The binder covered a patch of a Streptomyces protein from peptidase inhibitor family I36, where several strands met the neighbouring loops and a short helical turn. This surface mixed aromatic and aliphatic side chains with small polar residues, exposed backbone and charges of both signs. The binder was an antibody Fv, made of a VH and a VL domain. All structures and binding effects described here were computed with a model, not measured.

Target sequence: MGTTAHAAQSAQSAQSAQSVQSVQGEPTVRIMAGSCSSGNFCMFDLVNYNAGSTTSTNLWRDIVHDDDNFAGNHWRDGNGNLTTQVMDNRTSSVKNESGCRVYLWSNPGYSGENIAYSDGSWDPDLGARPFVGDNAASSADFSC

Starting design: VH: EVQLVESGGGLVQPGGSLRLSCAASGFTDGTSETHWVRQAPGKGLEWVAAINHGSGRTYYADSVKGRFTISADTSKNTAYLQMNSLRAEDTAVYYCSRWDLPYNQRVWGQGTLVTVSS VL: DIQMTQSPSSLSASVGDRVTITCRASQDIFYNLAWYQQKPGKAPKLLIYSADRLQSGVPSRFSGSRSGTDFTLTISSLQPEDFATYYCQQSWSAPLTFGQGTKVEIK

Backbone model:
């Protein structure tokens, strides 16, 4: 199984919105690289779920439903802030904690080549997948 | 209307070289990979190689690794399979294949025959 | 490399029969399997992708299923035009191996 390198569900949890309440320039709460909360399909800009990234290179995005065009989406950084960096053609690893089968597609609108992930599966390197390889995904849909 | 046309097949001596072309027409942006699949006479299908057009990443069957090189020229909408050090067991019809987005279908060429014989 | 063990290698059946062809993957490929039909002298035709999704324009008598690493193509009521050779292909990891094929002959 492509998830045999990981026996547990998500390794980290995403920060809640309330834990980042900051005023007057106080420190922000850092999002742990590779976290993927139950119920989410989690996408990472770097292989190995952003392992070894800095706050600015810990680019991630979680979704709970179909997304027909990653060009309309921006990555979040290690502080949880929405960046100006567009997701399209930039996903390198994923974790599927969604409860559903998730398809990644090479093109918008759930079209082109696809690769499918069972619930609970993790993929550290999309570059190992000839269909929808590293930095090639443009949409995702869920089959529940 | 989409079309794939393979060309470059023919008769070649063992140890020789050929370059196959897969010319695409009518495809829109967003095709992600071109694949080469071959079929020896009277035998089954064998996947040979693929190139991801976005990343440029290439993939090869073990039987051809180090001898065949897949490449693409997006300005000409054409993929290539450079075949070196050809062997008798490389004798096959070679097909190329791509996904056609508007009709959500996999399209195949007609095939081109490569015969490796002394 | 992922081996795809396809069975049977050939079968004969009558029009109207239910036909089942199986493939077993040597490791987990999740749903990343396609089924192809090929008639003599023609390029393969995609029937099923992602294990159980029917390609547009393919008759509904064709269906696919997965149980772990075991995959099944079913033809619910065989028709004369279904005489062909059928191949599975895994799409998880290069090399994208095919099964050896199943030749279906109509009695």
């Amino acid at each position: 199984m492509g998830t045999t390198a990981h026996a547990a569900q998500s390794a980290q949890s995403a920060q809640s919105a309330q834990s980042v309440q900051s005023v007057q320039g106080e420190p922000t709460v850092r999002i742990m690289a590779g976290s993927c909360s139950s119920g989410n399909f989690c996408m990472f800009d770097l292989v190995n779920y952003n392992a070894g990234s800095t706050t600015s290179t810990n680019l991630w995005r979680d979704i709970v439903h179909d997304d027909d065009n990653f060009a309309g989406n921006h990555w979040r950084d290690g502080n949880g802030n929405l960046t100006t960096q567009v997701m399209d053609n930039r996903t390198s690893s994923v974790k599927n904690e969604s409860g559903c089968r998730v398809y990644l597609w090479s093109n918008p609108g759930y079209s082109g080549e696809n690769i499918a992930y069972s619930d609970g599966s993790w993929d550290p390197d999309l570059g190992a997948r000839p269909f929808v390889g590293d930095n090639a995904a443009s949409s995702a849909d869920f089959s529940c | 209307e989409v079309q794939l046309v393979e060309s470059g097949g023919g008769l070649v001596q063992p140890g020789g070289s050929l370059r196959l072309s897969c010319a695409a027409s009518g495809f829109t942006d967003g095709t992600s990979e071109t694949h080469w699949v071959r079929q020896a006479p009277g035998k089954g299908l064998e996947w040979v190689a693929a190139i991801n057009h976005g990343s440029g990443r290439t993939y090869y069957a073990d039987s051809v690794k180090g001898r065949f090189t897949i490449s693409a020229d997006t300005s000409k909408n054409t993929a290539y399979l450079q075949m070196n050090s050809l062997r008798a067991e490389d004798t096959a019809v070679y097909y190329c294949s791509r996904w056609d987005l508007p009709y959500n279908q996999r399209v195949w060429g007609q095939g081109t025959l490569v015969t490796v014989s002394s | 490399d992922i081996q795809m063990t396809q069975s049977p290698s050939s079968l004969s059946a009558s029009v109207g029969d239910r036909v089942t062809i199986t493939c077993r993957a040597s490791q987990d490929i999740f749903y990343n399997l396609a089924w192809y039909q090929q008639k003599p002298g023609k390029a393969p035709k995609l029937l099923i992708y992602s294990a159980d999704r029917l390609q547009s324009g393919v008759p509904s008598r064709f269906s696919g299923s997965r149980s772990g690493t075991d995959f099944t193509l079913t033809i619910s009521s065989l028709q004369p035009e279904d005489f062909a050779t059928y191949y599975c292909q895994q799409s998880w990891s290069a090399p994208l191996t095919f099964g050896q094929g199943t030749k279906v002959e109509i009695k």

Numbering runs sequentially along each chain, without an antibody numbering scheme. Binder residues carry the prefix VH or VL, and all others belong to the target. At the start, VL lay mainly across the strands, while VH faced the loops around E113 and F131. Each variant was made from the best design so far and compared with it.

## Variant 1: VL D28E and VL N32Y

Together, VL D28E and VL N32Y were expected to weaken the complex with the target. Both positions lay in CDR-L1. VL D28 had no steady contact, whereas VL N32 rested against target I115 and A116 and hydrogen-bonded to the A116 backbone.

The variant could not be placed on the target with confidence, so its new contacts were unknown. A tyrosine ring may have been too large for a site where a short amide reached the backbone, but the effects of the two changes could not be separated. Neither was kept.

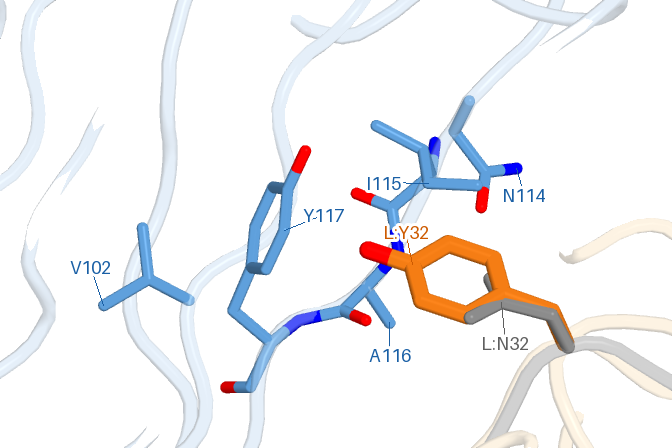
VL N32Y near target I115 and A116, with the variant laid onto the earlier design's pose, the old side chain in gray, the new one in orange and target residues in blue. Dashes in these pictures mark polar contacts in a single prediction; the description keeps to bonds found in a majority of the models.

## Variant 2: VL W92D

VL W92D left the binder's predicted hold on the target looser. In CDR-L3, the tryptophan had lain against target I115, Y117 and R129, and no reliable pose emerged with aspartate in its place.

An acid near an arginine can look attractive on paper. Here it meant giving up a broad ring that could cover both nonpolar side chains and the stem of the arginine, which probably explained the loss. The tryptophan stayed.

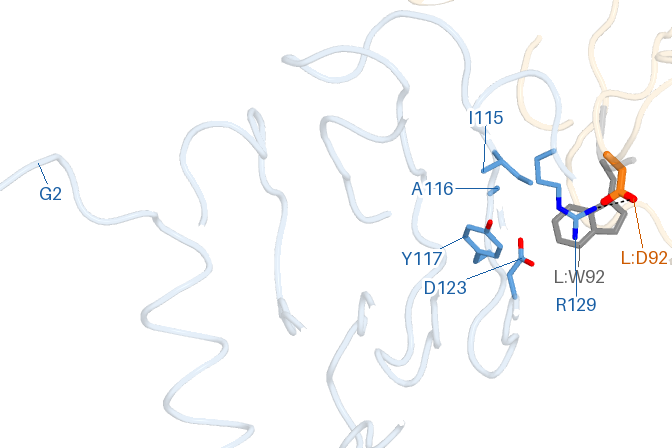
VL W92D beside target I115, Y117, D123 and R129.

## Variant 3: VH R106Q

With VH R106Q, binding was predicted to be poorer. This CDR-H3 arginine had formed a salt bridge with target E113, and the glutamine variant had no well-defined placement.

Glutamine can donate hydrogen bonds but cannot balance a negative charge. That may have mattered especially here, because the acidic VH E33 also sat close to E113. The arginine was retained.

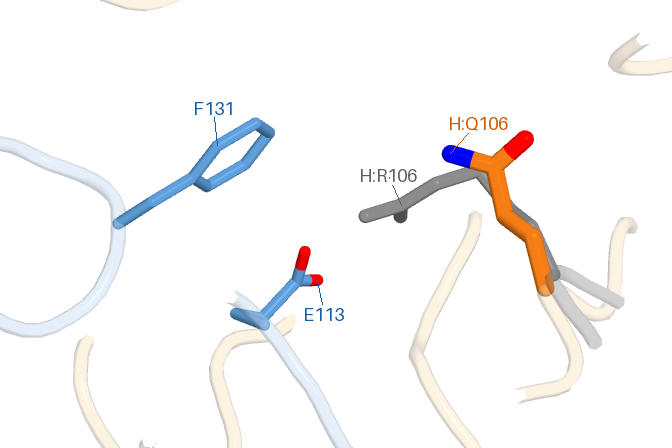
VH R106Q near target E113 and F131, with the variant laid onto the earlier design's pose.

## Variant 4: VL D28T

VL D28T was expected to weaken the complex. The aspartate had made no lasting contact with the target, yet the way the threonine variant bound was uncertain, so contacts did not explain the result.

An effect on the shape or charge of CDR-L1 was possible. The outcome also cautioned against blaming variant 1 on its tyrosine alone, since that variant had replaced VL D28 too. The starting design remained the best so far.

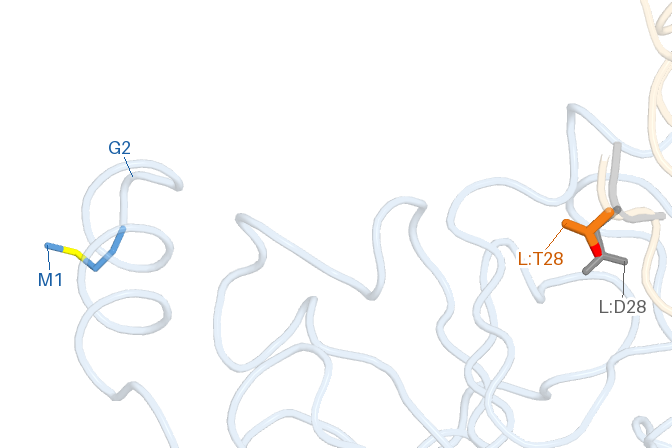
VL D28T with target M1 and G2.

## Variant 5: VH L101S

VH L101S tightened the binder's modelled hold on the target. The CDR-H3 leucine had leaned on target N107 and S111, both polar loop residues. Serine instead formed a hydrogen bond to N107, and a small hydroxyl group plausibly suited this polar surface better than a hydrocarbon side chain.

Elsewhere, VL W92 gained contact with target D123, while VH E33 lost its hydrogen bond to the V132 backbone and VL R53 lost its salt bridge with D141. The balance was still favorable, and the change was carried forward.

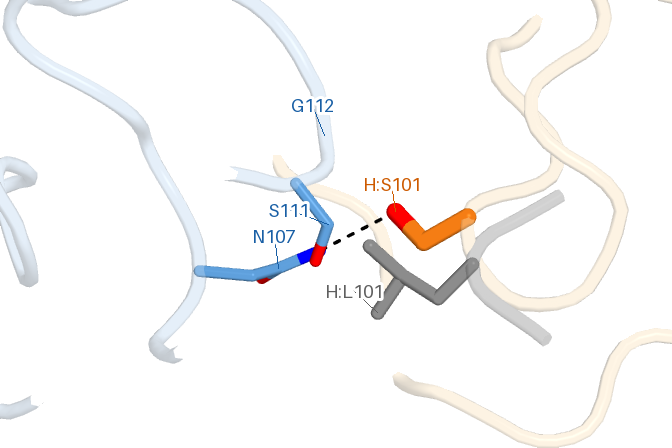
VH L101S beside target N107, S111 and G112.

## Variant 6: VH W99I

Once VH W99I was made, binding was likely to be better, according to the model. In the best design so far, this CDR-H3 tryptophan touched target G112 and hydrogen-bonded to its backbone. Isoleucine could not make that bond, but it fitted against both G112 and E113.

VH N104 now hydrogen-bonded to the G112 backbone, and VH R57 gained a salt bridge with target D134. Removing the bulky ring may have let the loops settle together, with a nearby residue supplying the polar partner. The isoleucine joined VH L101S in the best design so far.

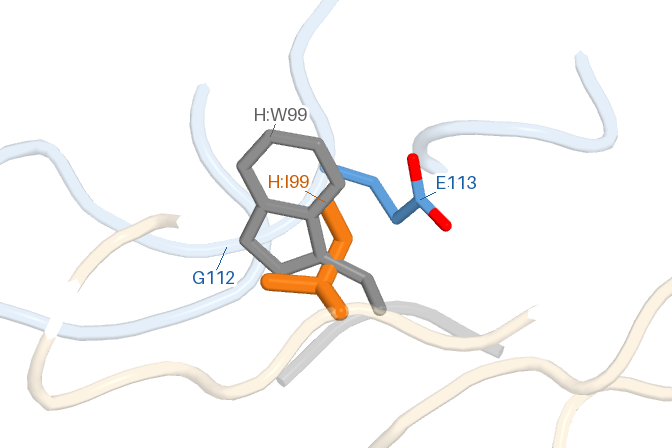
VH W99I beside target G112 and E113.

## Variant 7: VH Y59L

VH Y59L was expected to make the complex weaker. The CDR-H2 tyrosine had rested on target P130 and hydrogen-bonded to the backbone of G127. Leucine reached P130 and F131, but had no hydroxyl for that bond.

The binder also shifted on the target. VH R57 lost its contact with G127 and its salt bridge with D134, and VH I99 came away from E113. This suggested that the tyrosine helped to position VH as a whole, and it was kept.

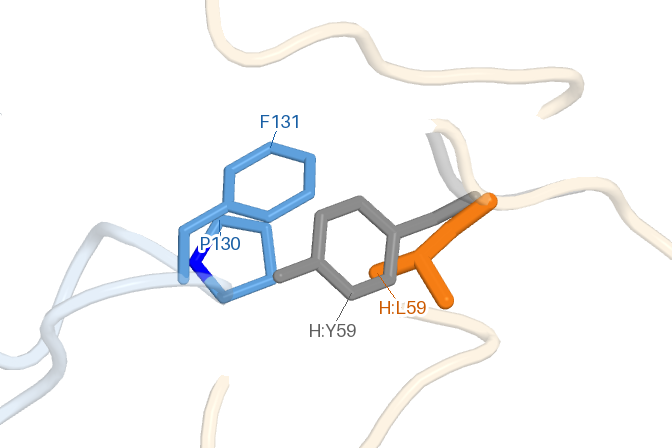
VH Y59L near target P130 and F131, with the old binder laid onto the new pose.

## Variant 8: VL A94Q

VL A94Q loosened the predicted grip on the target. The small CDR-L3 alanine had sat against target P130, whereas the longer glutamine only grazed G127, A128 and P130.

VH Y59 also lost its hydrogen bond to the G127 backbone, and VL N32 lost its close fit against I115 and A116. A long polar side chain seemed to disturb a snug spot without finding a partner of its own. The change was dropped.

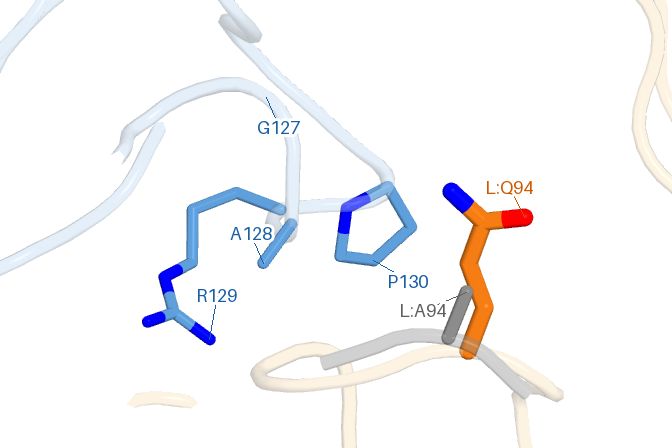
VL A94Q beside target G127, A128, R129 and P130.

## Variant 9: VL F30W

With VL F30W in place, the computed binding was poorer. The CDR-L1 phenylalanine had touched target S121, and tryptophan touched both S118 and S121.

The wider contact brought no benefit, possibly because the larger ring covered serine hydroxyls without hydrogen-bonding to them. The tryptophan was not adopted.

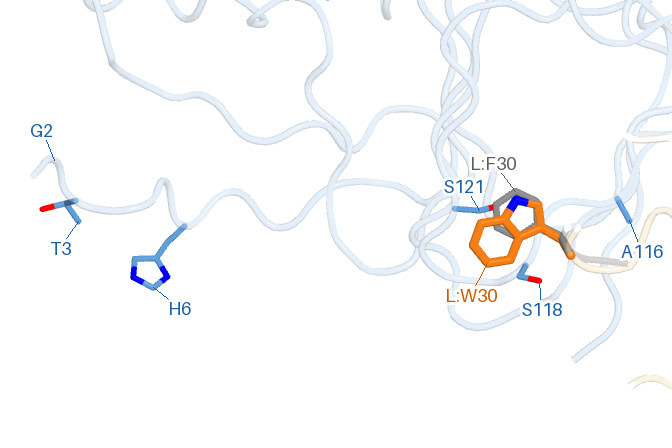
VL F30W near target A116, S118 and S121.

## Variant 10: VL F30D

VL F30D was expected to strengthen the complex greatly. Where phenylalanine had merely touched target S121, aspartate nestled against Y117 and S118. It hydrogen-bonded to the side chains of S118 and S121 and to the S118 backbone.

A short carboxylate is a good acceptor for clustered hydroxyl and backbone NH groups. Read alongside the tryptophan variant, this suggested that the site rewarded polar partners more than ring area. Although VH R57 lost its salt bridge with target D134, the variant became the best design so far.

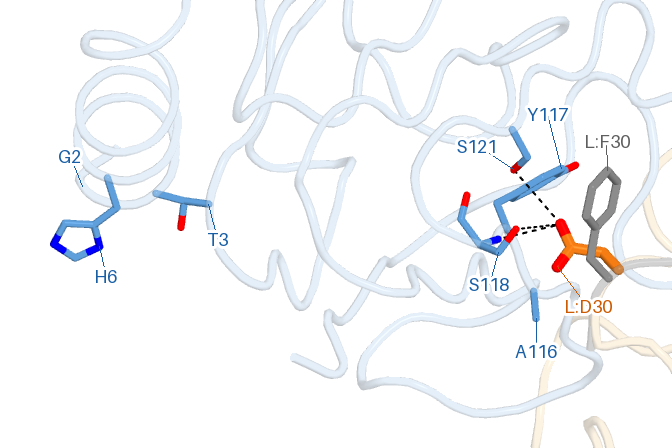
VL F30D near target Y117, S118 and S121.

## Variant 11: VH E33N

VH E33N left the predicted hold on the target about as it was. The CDR-H1 glutamate touched target E113 and F131 and was again hydrogen-bonded to the V132 backbone, but its charge lay close to the like charge of E113.

Asparagine removed that repulsion, stayed against E113 and bonded instead to the backbone of P130 and F131. Relief from the repulsion may have been offset by giving up the glutamate's other contacts. With no clear gain, the glutamate remained.

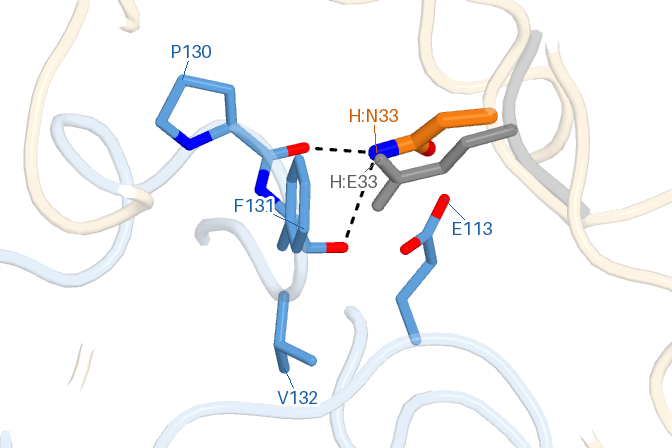
VH E33N among target E113, P130, F131 and V132.

## Variant 12: VL S93T

After VL S93T, binding was predicted to be comparable. The CDR-L3 serine had only brushed target A128, R129 and P130, while threonine formed a hydrogen bond to the A128 backbone.

A new hydrogen bond often adds little when it replaces one to water, which may have been the case here. The change was not carried forward.

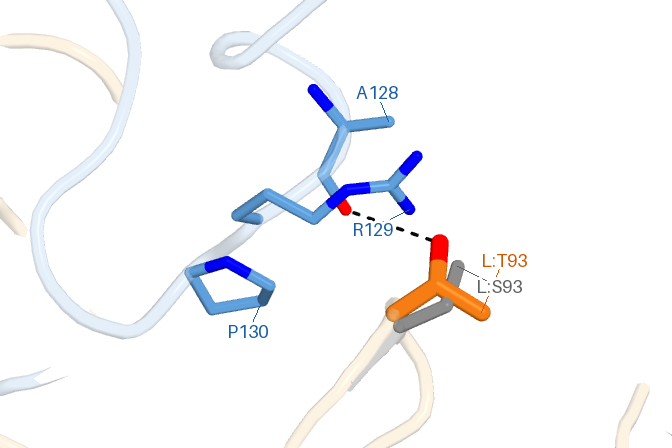
VL S93T beside target A128, R129 and P130.

## Variant 13: VL Y31R

VL Y31R was expected to weaken the complex severely. The CDR-L1 tyrosine had lain against target R101 and S118, and the arginine variant yielded no trustworthy arrangement.

An aromatic ring can lie comfortably along an arginine side chain, whereas a second arginine brings a like charge. Repulsion from R101 and loss of the ring were therefore plausible causes. The tyrosine stayed.

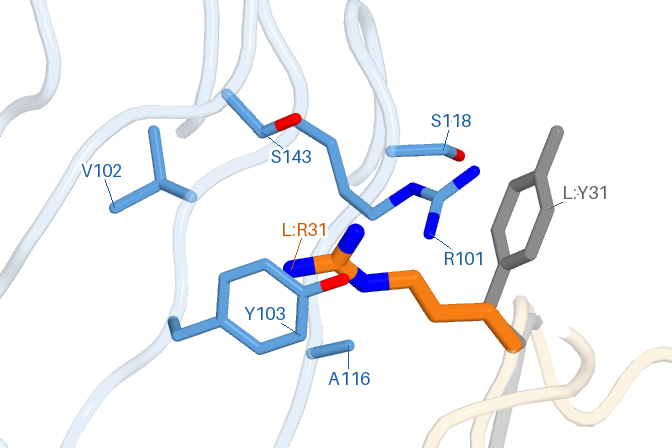
VL Y31R near target R101, Y103 and S118, with the variant laid onto the earlier design's pose.

## Variant 14: VH N52Y and VL N32W

VH N52Y with VL N32W left the modelled hold on the target far looser. VH N52, in CDR-H2, had hydrogen-bonded to the backbone of target V132. VL N32 had bonded to the A116 backbone while touching I115 and A116.

No dependable pose was found for the variant. Both changes swapped a compact amide for a large ring, so crowding and lost backbone bonds were reasonable suspects, though neither change could be singled out. Both asparagines were retained.

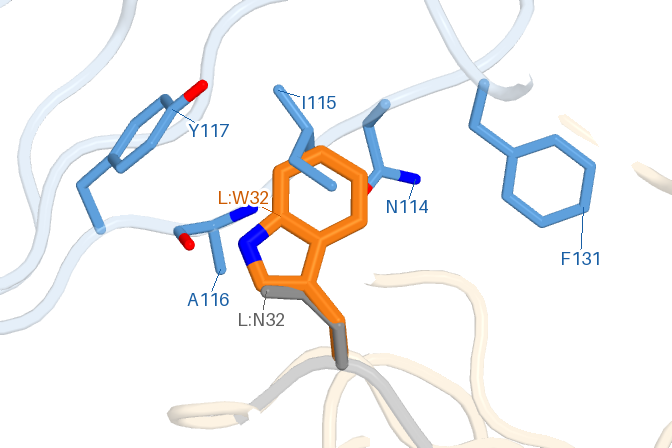
VL N32W near target I115, A116 and F131, with the variant laid onto the earlier design's pose.

## Variant 15: VL I29V and VL S91T

When VL I29V and VL S91T were made together, binding was predicted to be better. Neither isoleucine nor valine at VL position 29, in CDR-L1, made steady contact with the target. At VL position 91, in CDR-L3, serine and threonine both touched target F131.

Elsewhere, VH R57 regained its salt bridge with target D134 and lost its hydrogen bond to the G127 backbone. The added methyl of threonine may have fitted better against F131, or valine may have adjusted its loop, but the contacts did not settle which. Both changes were kept.

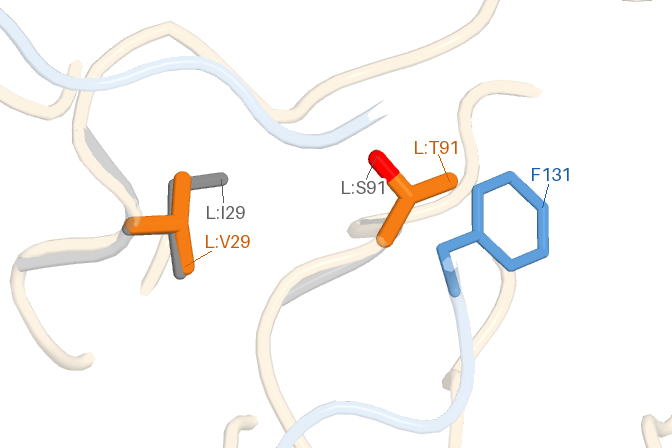
VL S91T and VL I29V, shown with target F131.

## The resulting design

Variant 15 was the best design overall, with a confidently modelled interface and predicted binding far better than at the start. It carried VH W99I, VH L101S, VL I29V, VL F30D and VL S91T.

Final design: VH: EVQLVESGGGLVQPGGSLRLSCAASGFTDGTSETHWVRQAPGKGLEWVAAINHGSGRTYYADSVKGRFTISADTSKNTAYLQMNSLRAEDTAVYYCSRIDSPYNQRVWGQGTLVTVSS VL: DIQMTQSPSSLSASVGDRVTITCRASQDVDYNLAWYQQKPGKAPKLLIYSADRLQSGVPSRFSGSRSGTDFTLTISSLQPEDFATYYCQQTWSAPLTFGQGTKVEIK

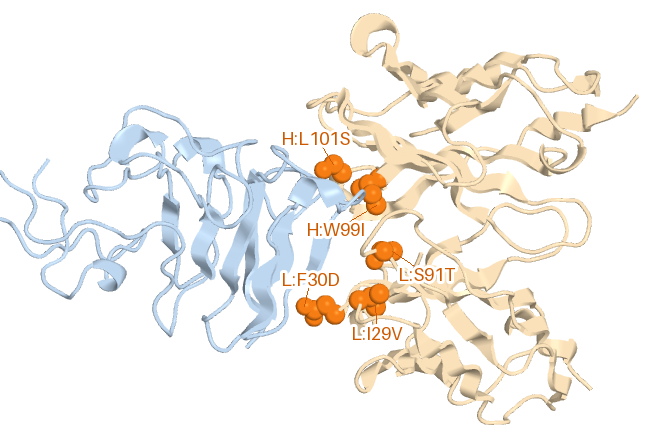
The whole final complex, with the target in pale blue, the binder in pale orange and the side chains that differ from the start as orange spheres.

## What the target asked of a binder

The predictions favored small hydrogen-bonding side chains against the target's polar patches: aspartate at VL 30 for S118 and S121, and serine at VH 101 for N107 and S111. Beside G112 and E113, they preferred isoleucine to tryptophan at VH 99.

They favored keeping aromatic rings at VL W92 against I115, Y117 and R129, at VL Y31 against R101, and at VH Y59 against P130 and the G127 backbone. Target P130 suited the small VL A94, and F131 was met by VH H35, VL T91 and VL L96. A positive charge at VH 106 was favored opposite E113. Salt bridges from VH R57 to D134 and from VL D52 to R101 were also present, although neither binder position was varied.

The predictions argued against large rings at VL 30, a positive charge at VL 31, a long polar side chain at VL 94 and replacement of VL D28, despite its lack of steady contacts. Less firmly, since the changes came only in pairs, they argued against bulky substitutes for the backbone-binding VL N32 and VH N52. Overall, they favored rings over the target's hydrophobic and arginine side chains, and compact polar groups facing its serines, asparagines and exposed backbone.